# Reading an antibody interface on a WYL domain-containing protein

His86 stands out on this target: an aromatic side chain, able to hydrogen bond, on a helix otherwise rich in threonine, glutamine and small greasy residues. The target is the WYL domain-containing protein from Phaeobacter sp. 11ANDIMAR09, and the binder is an antibody Fv. Every complex and every outcome below was computed from modelled structures, not measured, so each binding effect is a prediction.

Binder residues carry the prefix H: (heavy chain) or L: (light chain), and target residues carry none. Numbers run sequentially along each chain.

Target: MKRPFSQFLRLVWIDSRLEQGTINRSDIAAAFGMSIPQASNDLKAYQTDHPNRIEYDHRAKTYQRPHRTKPAYPQHLRLQVQTTVHAVNTHREAAQ

Starting design: VH: EVQLQQSGAELVKPGASVKLSCTASGFLFLLQIEHWVKQRPEQGLEWIGRILAILGLIKYDPKFQGKATITADTSSNTAYLQLSSLTSEDTAVYYCARFYILFYWGQGTTLTVSS VL: DIVLTQSQKFMSTSVGDRVSVTCKASQNLRYRLAWYQQKPGQSPKALIYSAKNRFSGVPDRFTGSGSGTDFTLTISNVQSEDLAEYFCQQDSTSIWTFGGGTKLEIK

Here is the predicted structure of the unmutated complex.
């Protein structure tokens, strides 16, 4: 793998989130407890690896999946990562 | 393909404990969440709880606190459901399920609690 | 716990018809709702995740819709093999819950 494994999983998460709606750096930062600059690096990495599967909407100031474009990663991988990140975050929020 | 094989049917006496197992085979992704679900006729499906064994994260529905104990052995890819102080209300089919696709369900284990 | 209410416990329909199974949540789930099918004598099978997304291998005639508190599973062009009980399930919070189920009978 070219990318660190932890970043690879975050790119899978971005891919999954694009199936549900739009995404910005703040969404990534919140989901993984990271800084905005680190989240920007992840978005840039996703765009580098999958340039035709994400676009910036300048009016809405958010990223979205281009119309009629398929996800980059298989459904079962996207669901695994999306669900695990959600389960961990809901668990941590309940403990605080 | 992922397959979930559950332990066989159990007939136990009230007041006893039982430990049900669910072993996964086939290709699985690292971050598996293992769930247990209870089903009685007329009662539908009841979520008991889940375990994310690699991170040690366990959550139960409050209705099952003190009744159910979920554990896992990651080396054998096996999850366990222990039920204590059994009563007739525990007579049910118990399913394990793995979340990463949400359609990998075990075949179910019938538990009958009878004197 | 979040309560999921499937107001119709039983529904009857015919092959070729269109039927809708409803699920109402006691609080806002956004999109965090799934649908399952359980045929007689079988384990449950996942149909829909995140309110509207079909799992791989699920026929196009199964459609999920809704958000927030009101969700619908629609089966178009009902087939005889669709005889089953249908459950909604939420994963919005750390404690998951199922709806009470809707049994679909095919005539």
């Amino acid at each position: 793998m070219k990318r660190p494994f932890s970043q690879f999983l975050r790119l899978v998460w971005i891919d999954s989130r694009l199936e549900q709606g739009t995404i910005n750096r703040s969404d990534i930062a919140a989901a993984f407890g990271m800084s905005i600059p680190q989240a920007s690096n992840d978005l840039k990495a996703y765009q580098t690896d999958h340039p035709n599967r994400i676009e910036y909407d300048h009016r809405a100031k958010t990223y979205q999946r281009p119309h009629r474009t398929k996800p980059a990663y298989p459904q079962h991988l996207r669901l695994q990562v999306q669900t695990t990140v959600h389960a961990v975050n809901t668990h941590r929020e309940a403990a605080q | 393909e992922v397959q979930l094989q559950q332990s066989g049917a159990e007939l136990v006496k009230p007041g006893a404990s039982v430990k049900l197992s669910c072993t996964a085979s086939g290709f699985l992704f690292l971050l598996q969440i293992e769930h247990w679900v209870k089903q009685r006729p007329e009662q539908g499906l009841e979520w008991i709880g889940r375990i994310l064994a690699i991170l040690g994260l366990i959550k139960y529905d409050p209705k099952f606190q003190g009744k159910a104990t979920i554990t896992a052995d990651t080396s054998s890819n096996t999850a366990y459901l222990q039920l204590s102080s059994l009563t007739s209300e525990d007579t049910a089919v118990y399913y394990c399920a793995r979340f990463y696709i949400l359609f990998y369900w075990g075949q179910g284990t019938t538990l009958t609690v009878s004197s | 716990d979040i309560v999921l209410t499937q107001s119709q416990k039983f529904m009857s329909t015919s092959v070729g018809d269109r039927v809708s199974v409803t699920c109402k949540a006691s609080q806002n789930l956004r999109y965090r709702l799934a649908w399952y099918q359980q045929k007689p004598g079988q384990s449950p099978k996942a149909l829909i995740y995140s309110a509207k997304n079909r799992f791989s291998g699920v026929p196009d005639r199964f459609t999920g819709s809704g958000s927030g508190t009101d969700f619908t599973l629609t089966i178009s062009n009902v087939q005889s093999e669709d005889l089953a009980e249908y459950f909604c399930q939420q994963d919005s919070t750390s404690i998951w819950t199922f709806g009470g189920g809707t049994k679909l009978e095919i005539k």

In the starting model, L:Arg32 hydrogen bonded to His86 and lay against it. L:Tyr49 did the same with Gln75 and also touched Leu79. The heavy chain offered mostly greasy side chains: H:Leu31 near Thr84, H:Leu57 against Val88 and His91, and H:Phe29 and H:Tyr100 against His76 and Gln80.

## Trial 1: glycine in place of H:Tyr100, leucine in place of L:Asn53

These substitutions fell in CDR-H3 and CDR-L2, and together they gave a predicted gain, so both were carried forward. H:Tyr100 had covered His76 and Gln80, whereas glycine only grazed Thr83. L:Asn53 had made slight contact with Glu19, and leucine rested on it more fully. H:Ile101 also gained contact with Thr83. Removing the bulky tyrosine may have let neighbouring residues settle closer, though the pair cannot be separated.

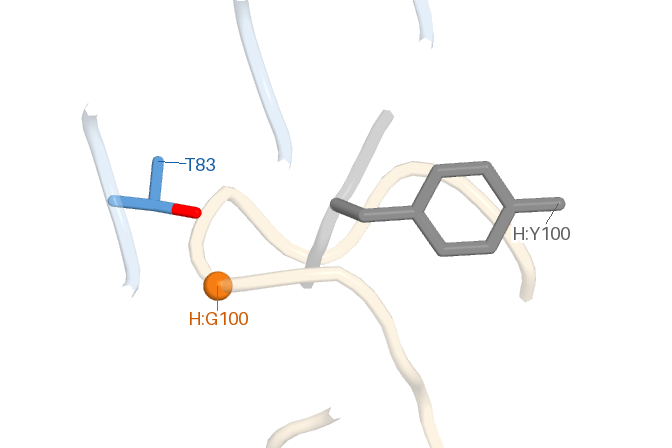
Glycine in place of H:Tyr100, near Thr83, with the old binder laid onto the new pose; the old side chain is gray, the new one orange and the target blue. Each close-up shows one of several predicted models, with close polar atoms joined by dashes; the text counts only contacts that most of the models share.

## Trial 2: arginine in place of H:Leu31 and H:Leu57

Arginine entered both CDR-H1 and CDR-H2, and the variant was predicted to bind far more weakly; the parent sequence stayed. H:Leu31 had touched Thr84, with its backbone hydrogen bonded there, and H:Leu57 had covered Val88 and His91. The model no longer placed the variant reliably, so no new contacts can be read. Burying two positive charges where greasy side chains had sat is a likely cost.

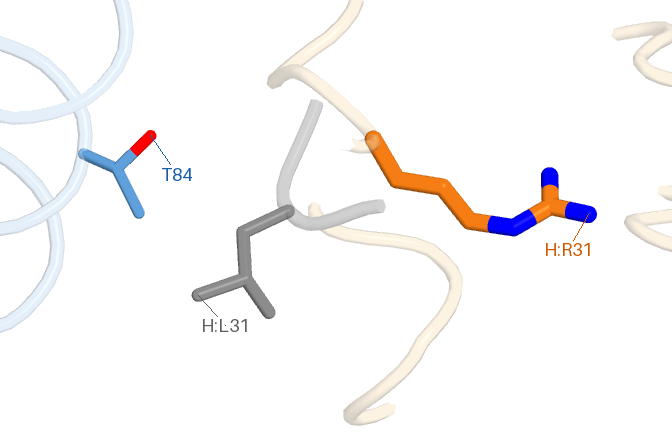
Arginine in place of H:Leu31, near Thr84, with the variant laid onto the earlier design's pose.

## Trial 3: leucine in place of H:Phe27, phenylalanine in place of L:Ser94

With one change in CDR-H1 and one in CDR-L3, the predicted effect was strongly negative, and neither was kept. H:Phe27 had lain against His76, and the small L:Ser94 against Thr90. The variant's pose was too uncertain to show what replaced those contacts. Phenylalanine is much larger than serine and may have been too big for the space beside Thr90, but the leucine could also have contributed.

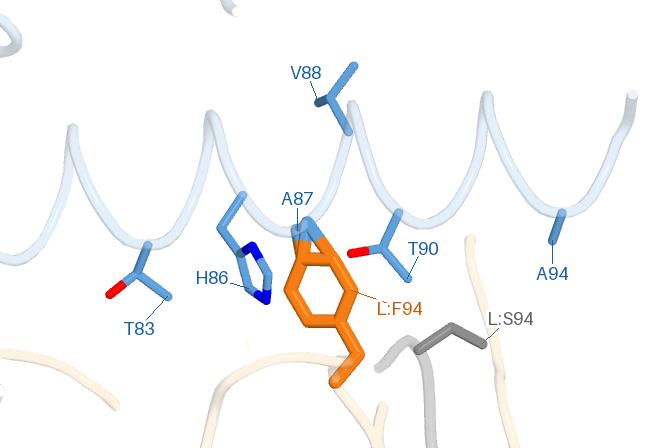
Phenylalanine in place of L:Ser94, with Thr83, His86, Ala87, Val88, Thr90 and Ala94.

## Trial 4: asparagine in place of H:Leu31, tyrosine in place of L:Leu53

This pair, in CDR-H1 and CDR-L2, was predicted to be very harmful, and the parent sequence was retained. H:Leu31 had again been in contact with Thr84, and L:Leu53 with Glu19. Here too the modelled pose was unreliable. Asparagine is polar where leucine had been greasy, which may have weakened the heavy-chain side; the share owed to tyrosine is unknown.

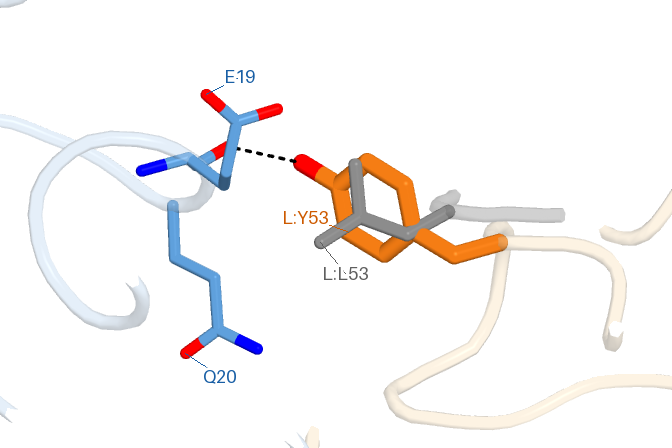
Tyrosine in place of L:Leu53, near Glu19 and Gln20.

## Trial 5: tyrosine in place of H:Phe27, leucine in place of L:Tyr49

One substitution sat in CDR-H1, the other in the light-chain framework, and the modelled interaction became much weaker. Both were dropped. H:Phe27 had touched His76, but tyrosine held no steady contact. L:Leu49 still reached Leu79 yet lost the hydrogen bond to Gln75, which its purely hydrocarbon side chain cannot make. H:Phe29 also came away from Leu77, and L:Leu53 from Glu19.

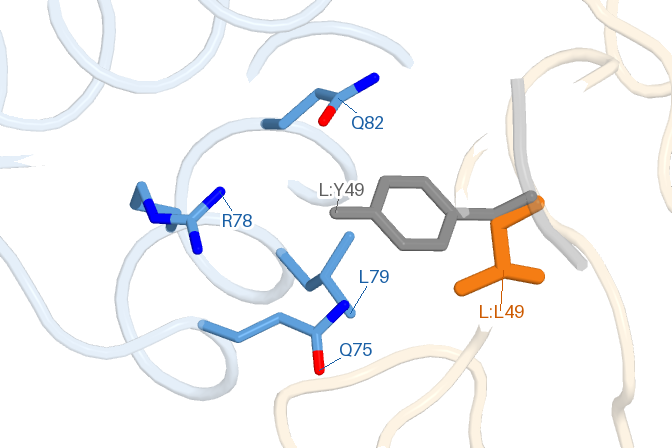
Leucine in place of L:Tyr49, with Gln75, Arg78, Leu79 and Gln82.

## Trial 6: leucine in place of L:Tyr49, glycine in place of L:Ser92

The same framework substitution, now joined by one in CDR-L3, came with another large predicted loss, and the parent sequence stood. Once more leucine kept Leu79 and gave up the hydrogen bond to Gln75. L:Ser92 had only brushed His86 and Thr90, and glycine held neither steadily. L:Ser50 gained a hydrogen bond to Gln82, but contacts to Leu77, Gln80 and Glu19 disappeared elsewhere. The repeated result with a different partner suggests, without proving, that the tyrosine mattered.

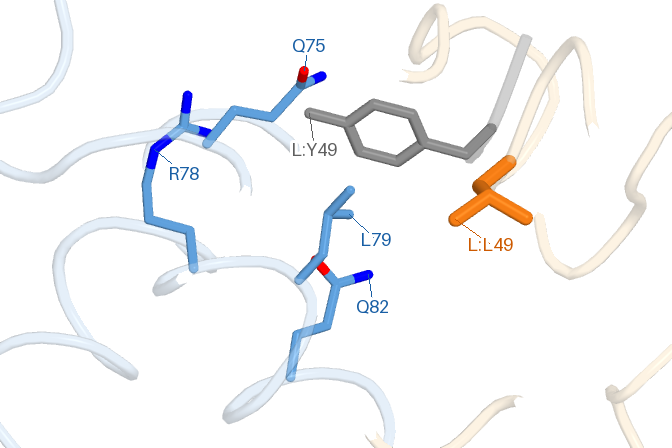
Leucine in place of L:Tyr49 in the second pairing, with Gln75, Arg78, Leu79 and Gln82.

## Trial 7: lysine in place of L:Leu53, asparagine in place of L:Ser92

These CDR-L2 and CDR-L3 substitutions were predicted to bind far more weakly, and neither was adopted. L:Leu53 had lain against Glu19; the lysine side chain instead hydrogen bonded to the backbone of Glu19. L:Asn92 kept the same light touch on His86 and Thr90 as serine. H:Ile33 gained contact with Thr83, while H:Ile101 lost it and L:Ser50 lost its hydrogen bond to Gln20. These modest exchanges do not readily explain so large a drop.

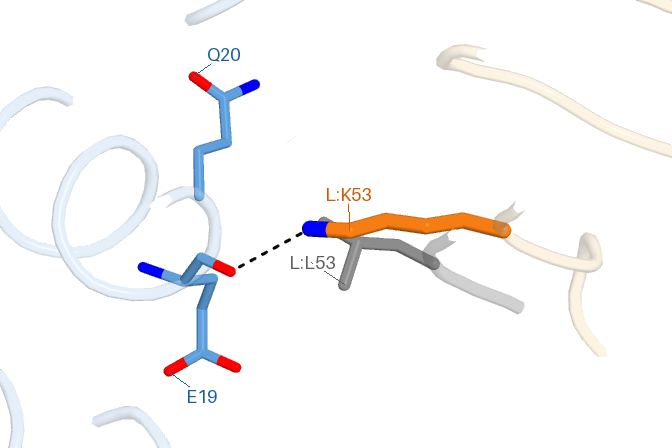
Lysine in place of L:Leu53, near Glu19 and Gln20.

## Trial 8: isoleucine in place of H:Leu52, leucine in place of L:Phe55

Both substitutions, in CDR-H2 and CDR-L2, swapped one greasy side chain for another. The pair was predicted to be helpful and became part of the parent sequence. H:Leu52 had grazed Thr84 and Val88, while isoleucine settled against Ala87. L:Phe55 had covered Leu79, and leucine touched it only lightly. H:Arg50 gained a hydrogen bond to His91, a polar contact that may have outweighed the lost packing.

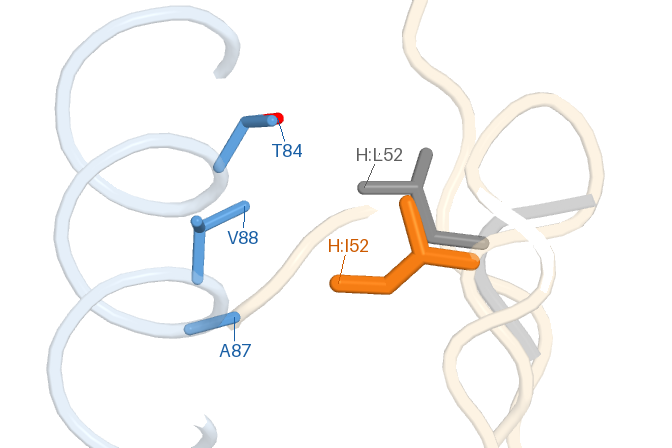
Isoleucine in place of H:Leu52, with Thr84, Ala87 and Val88.

## Trial 9: glutamine in place of H:Phe29, serine in place of H:Leu30

Two neighbouring greasy residues of CDR-H1 became polar, and the result was a predicted loss, so the parent sequence was unchanged. H:Phe29 had rested on Gln80, with its backbone hydrogen bonded there, and H:Leu30 had brushed the same residue. Neither replacement kept a steady contact. H:Leu31 found Leu9 instead, but the hydrogen bond from H:Arg50 to His91 was lost. Less greasy surface in this loop probably held the target less well.

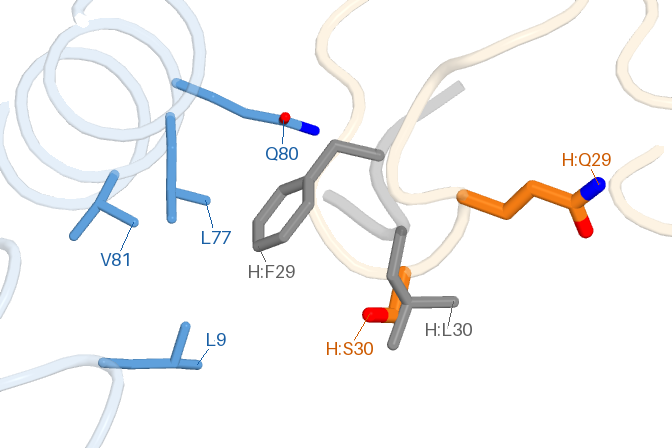
Glutamine in place of H:Phe29 and serine in place of H:Leu30, with Leu9, Leu77, Gln80 and Val81.

## Trial 10: serine in place of H:Lys59, phenylalanine in place of L:Tyr49

This pair, in CDR-H2 and the light-chain framework, was predicted to be harmful and went no further. H:Lys59 had only skimmed His91 and Ala94; serine hydrogen bonded to His91, but H:Arg50 lost its own bond to that residue. Phenylalanine stayed against Leu79 just as L:Tyr49 had. With one hydrogen bond traded for another, the contacts leave the loss largely unexplained.

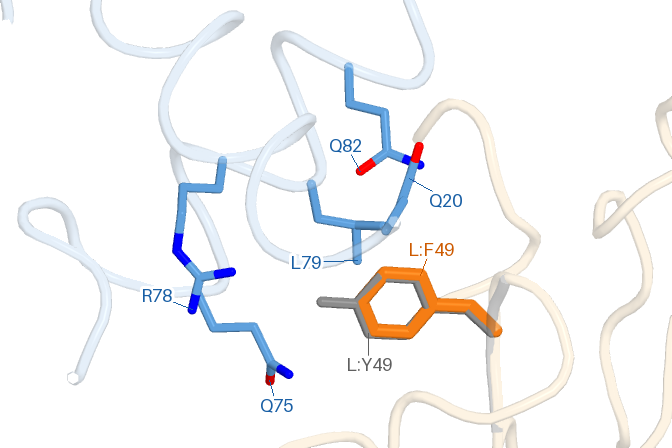
Phenylalanine in place of L:Tyr49, with Gln20, Gln75, Arg78, Leu79 and Gln82.

## Trial 11: aspartate in place of H:Phe99, valine in place of H:Phe103

Both phenylalanines belonged to CDR-H3, and replacing them made the modelled interaction weaker; the parent sequence was kept. H:Phe99 had lain against Gln80, and H:Phe103 against His76 and Leu79. Neither new residue held a steady contact, though H:Leu30 moved onto Gln80. Placing a negative charge in a greasy part of the loop may have been costly, but the shorter valine could be responsible too.

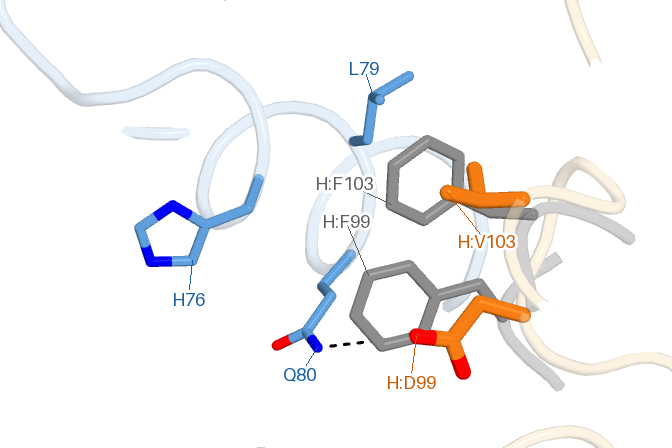
Aspartate in place of H:Phe99 and valine in place of H:Phe103, with His76, Leu79 and Gln80.

## Trial 12: threonine in place of H:Gly100, phenylalanine in place of L:Tyr31

For these substitutions in CDR-H3 and CDR-L1, the predicted effect was negative, and both were set aside. The backbone of H:Gly100 had hydrogen bonded to Thr83; threonine touched Thr83 but lost that bond. L:Phe31 covered Gln20 much as tyrosine had. The missing hydrogen bond is the clearest difference and a plausible reason, although removing the tyrosine hydroxyl may also have counted.

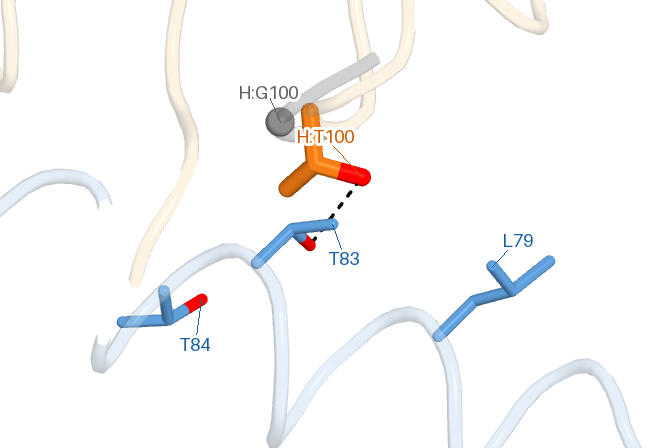
Threonine in place of H:Gly100, with Leu79, Thr83 and Thr84.

## Trial 13: glycine in place of H:Phe99, lysine in place of L:Ser92

With these CDR-H3 and CDR-L3 substitutions the design was predicted to bind more tightly, and both entered the parent sequence. H:Phe99 had rested on Gln80, while glycine barely met Gln80 and Leu79. L:Ser92 had brushed His86 and Thr90; at lysine, the backbone, not the charged side chain, hydrogen bonded to His86. L:Tyr49 regained Gln75 and L:Trp96 reached Thr83, while H:Leu31 lost its packing against Thr84. Losing the bulk of phenylalanine may have allowed this closer fit.

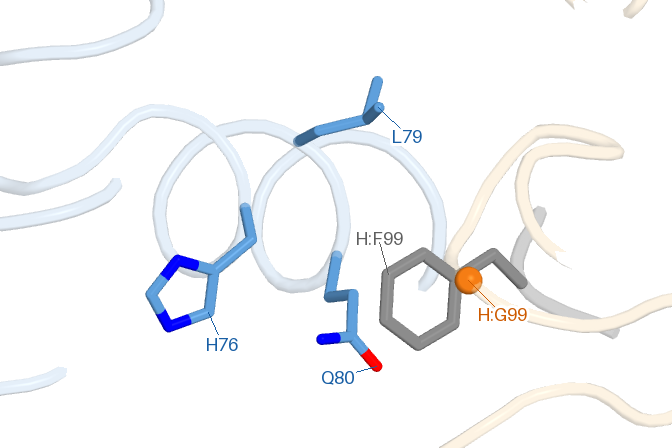
Glycine in place of H:Phe99, with His76, Leu79 and Gln80.

## Trial 14: leucine in place of H:Tyr104, glycine in place of L:Asp91

These substitutions, in CDR-H3 and CDR-L3, brought a large predicted loss, and the parent sequence remained. H:Tyr104 had made only faint contact with His76, which leucine did not keep. The backbone of L:Asp91 had hydrogen bonded to His86, and glycine's backbone did the same. So little changed at the interface that the contacts cannot account for the size of the drop.

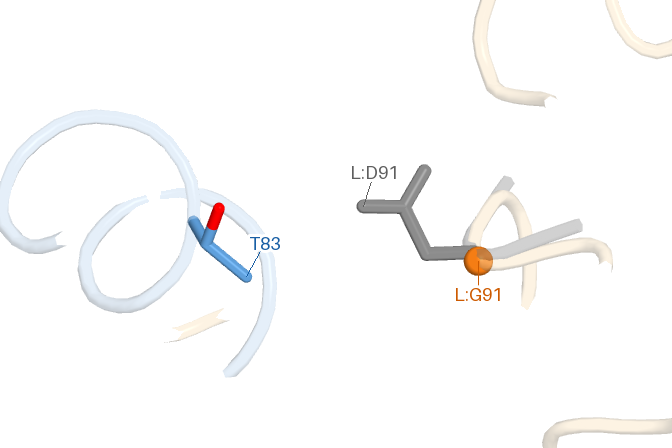
Glycine in place of L:Asp91, near Thr83.

## Trial 15: serine in place of H:Leu28, aspartate in place of H:Gly99

One substitution in CDR-H1 and one in CDR-H3 were together predicted to be severely harmful, and neither was retained. H:Leu28 had no steady target contact, and nor did the serine. H:Gly99 had lightly touched Leu79 and Gln80, but aspartate did not. H:Ile33 lost Thr84, H:Leu57 lost Val88 and L:Trp96 lost Thr83, while H:Leu31 regained Thr84. A negative charge near these mostly uncharged surfaces is a reasonable suspect.

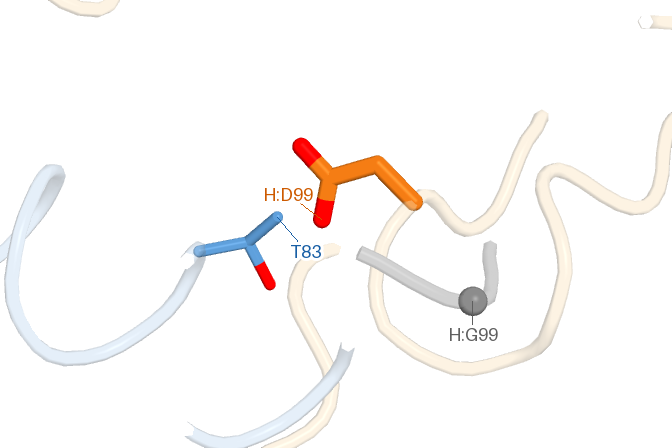
Aspartate in place of H:Gly99, near Thr83, with the old binder laid onto the new pose.

## The overall best design

The best design was the one from Trial 13, predicted to bind far more tightly than the starting design. It combined glycine at H:99 and H:100, isoleucine at H:52, leucine at L:53 and L:55, and lysine at L:92.

Final design: VH: EVQLQQSGAELVKPGASVKLSCTASGFLFLLQIEHWVKQRPEQGLEWIGRIIAILGLIKYDPKFQGKATITADTSSNTAYLQLSSLTSEDTAVYYCARGGILFYWGQGTTLTVSS VL: DIVLTQSQKFMSTSVGDRVSVTCKASQNLRYRLAWYQQKPGQSPKALIYSAKLRLSGVPDRFTGSGSGTDFTLTISNVQSEDLAEYFCQQDKTSIWTFGGGTKLEIK

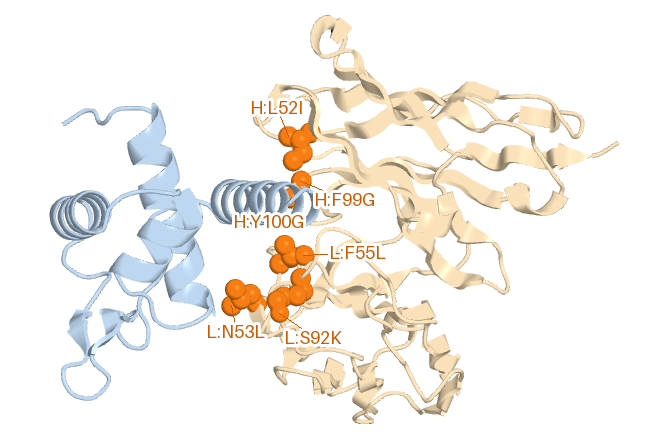
The whole final complex, with the target pale blue, the binder pale orange and the side chains that differ from the start shown as orange spheres.

## What this target wants from a binder

Nearly every lesson here comes from paired substitutions, so each is a leaning of the predictions, not an isolated effect.

On the heavy chain, the predictions favored greasy side chains in CDR-H1 and CDR-H2. Phenylalanine at H:27 and H:29 and leucine at H:31 and H:57 all outranked the alternatives tried, with polar or charged replacements at H:29, H:31 and H:57 faring badly. Isoleucine suited H:52 beside Ala87, and H:Arg50 supplied a hydrogen bond to His91 in the best design.

CDR-H3 called for restraint. Glycine at H:99 and H:100 appeared in the improved designs, while aspartate at H:99 was unfavorable with two different partners. H:Phe103 and H:Tyr104 seemed best left alone.

On the light chain, tyrosine at L:49 looked valuable against Gln75 and Leu79, since leucine fared very poorly twice and phenylalanine less badly once. Leucine at L:53 suited Glu19 better than tyrosine or lysine did. L:Ser94 was best kept small beside Thr90. Lysine at L:92 joined a gain, though its modelled bond to His86 came from the backbone, so the side chain's role is unclear.

L:Arg32, bonded to His86, was never varied, and keeping it is the cautious choice. L:Arg30, close to the like-charged Arg17, was also untested and might merit a neutral replacement. Above all, the predictions advise against putting charge into the greasy heavy-chain contacts or bulk where a small residue already fits.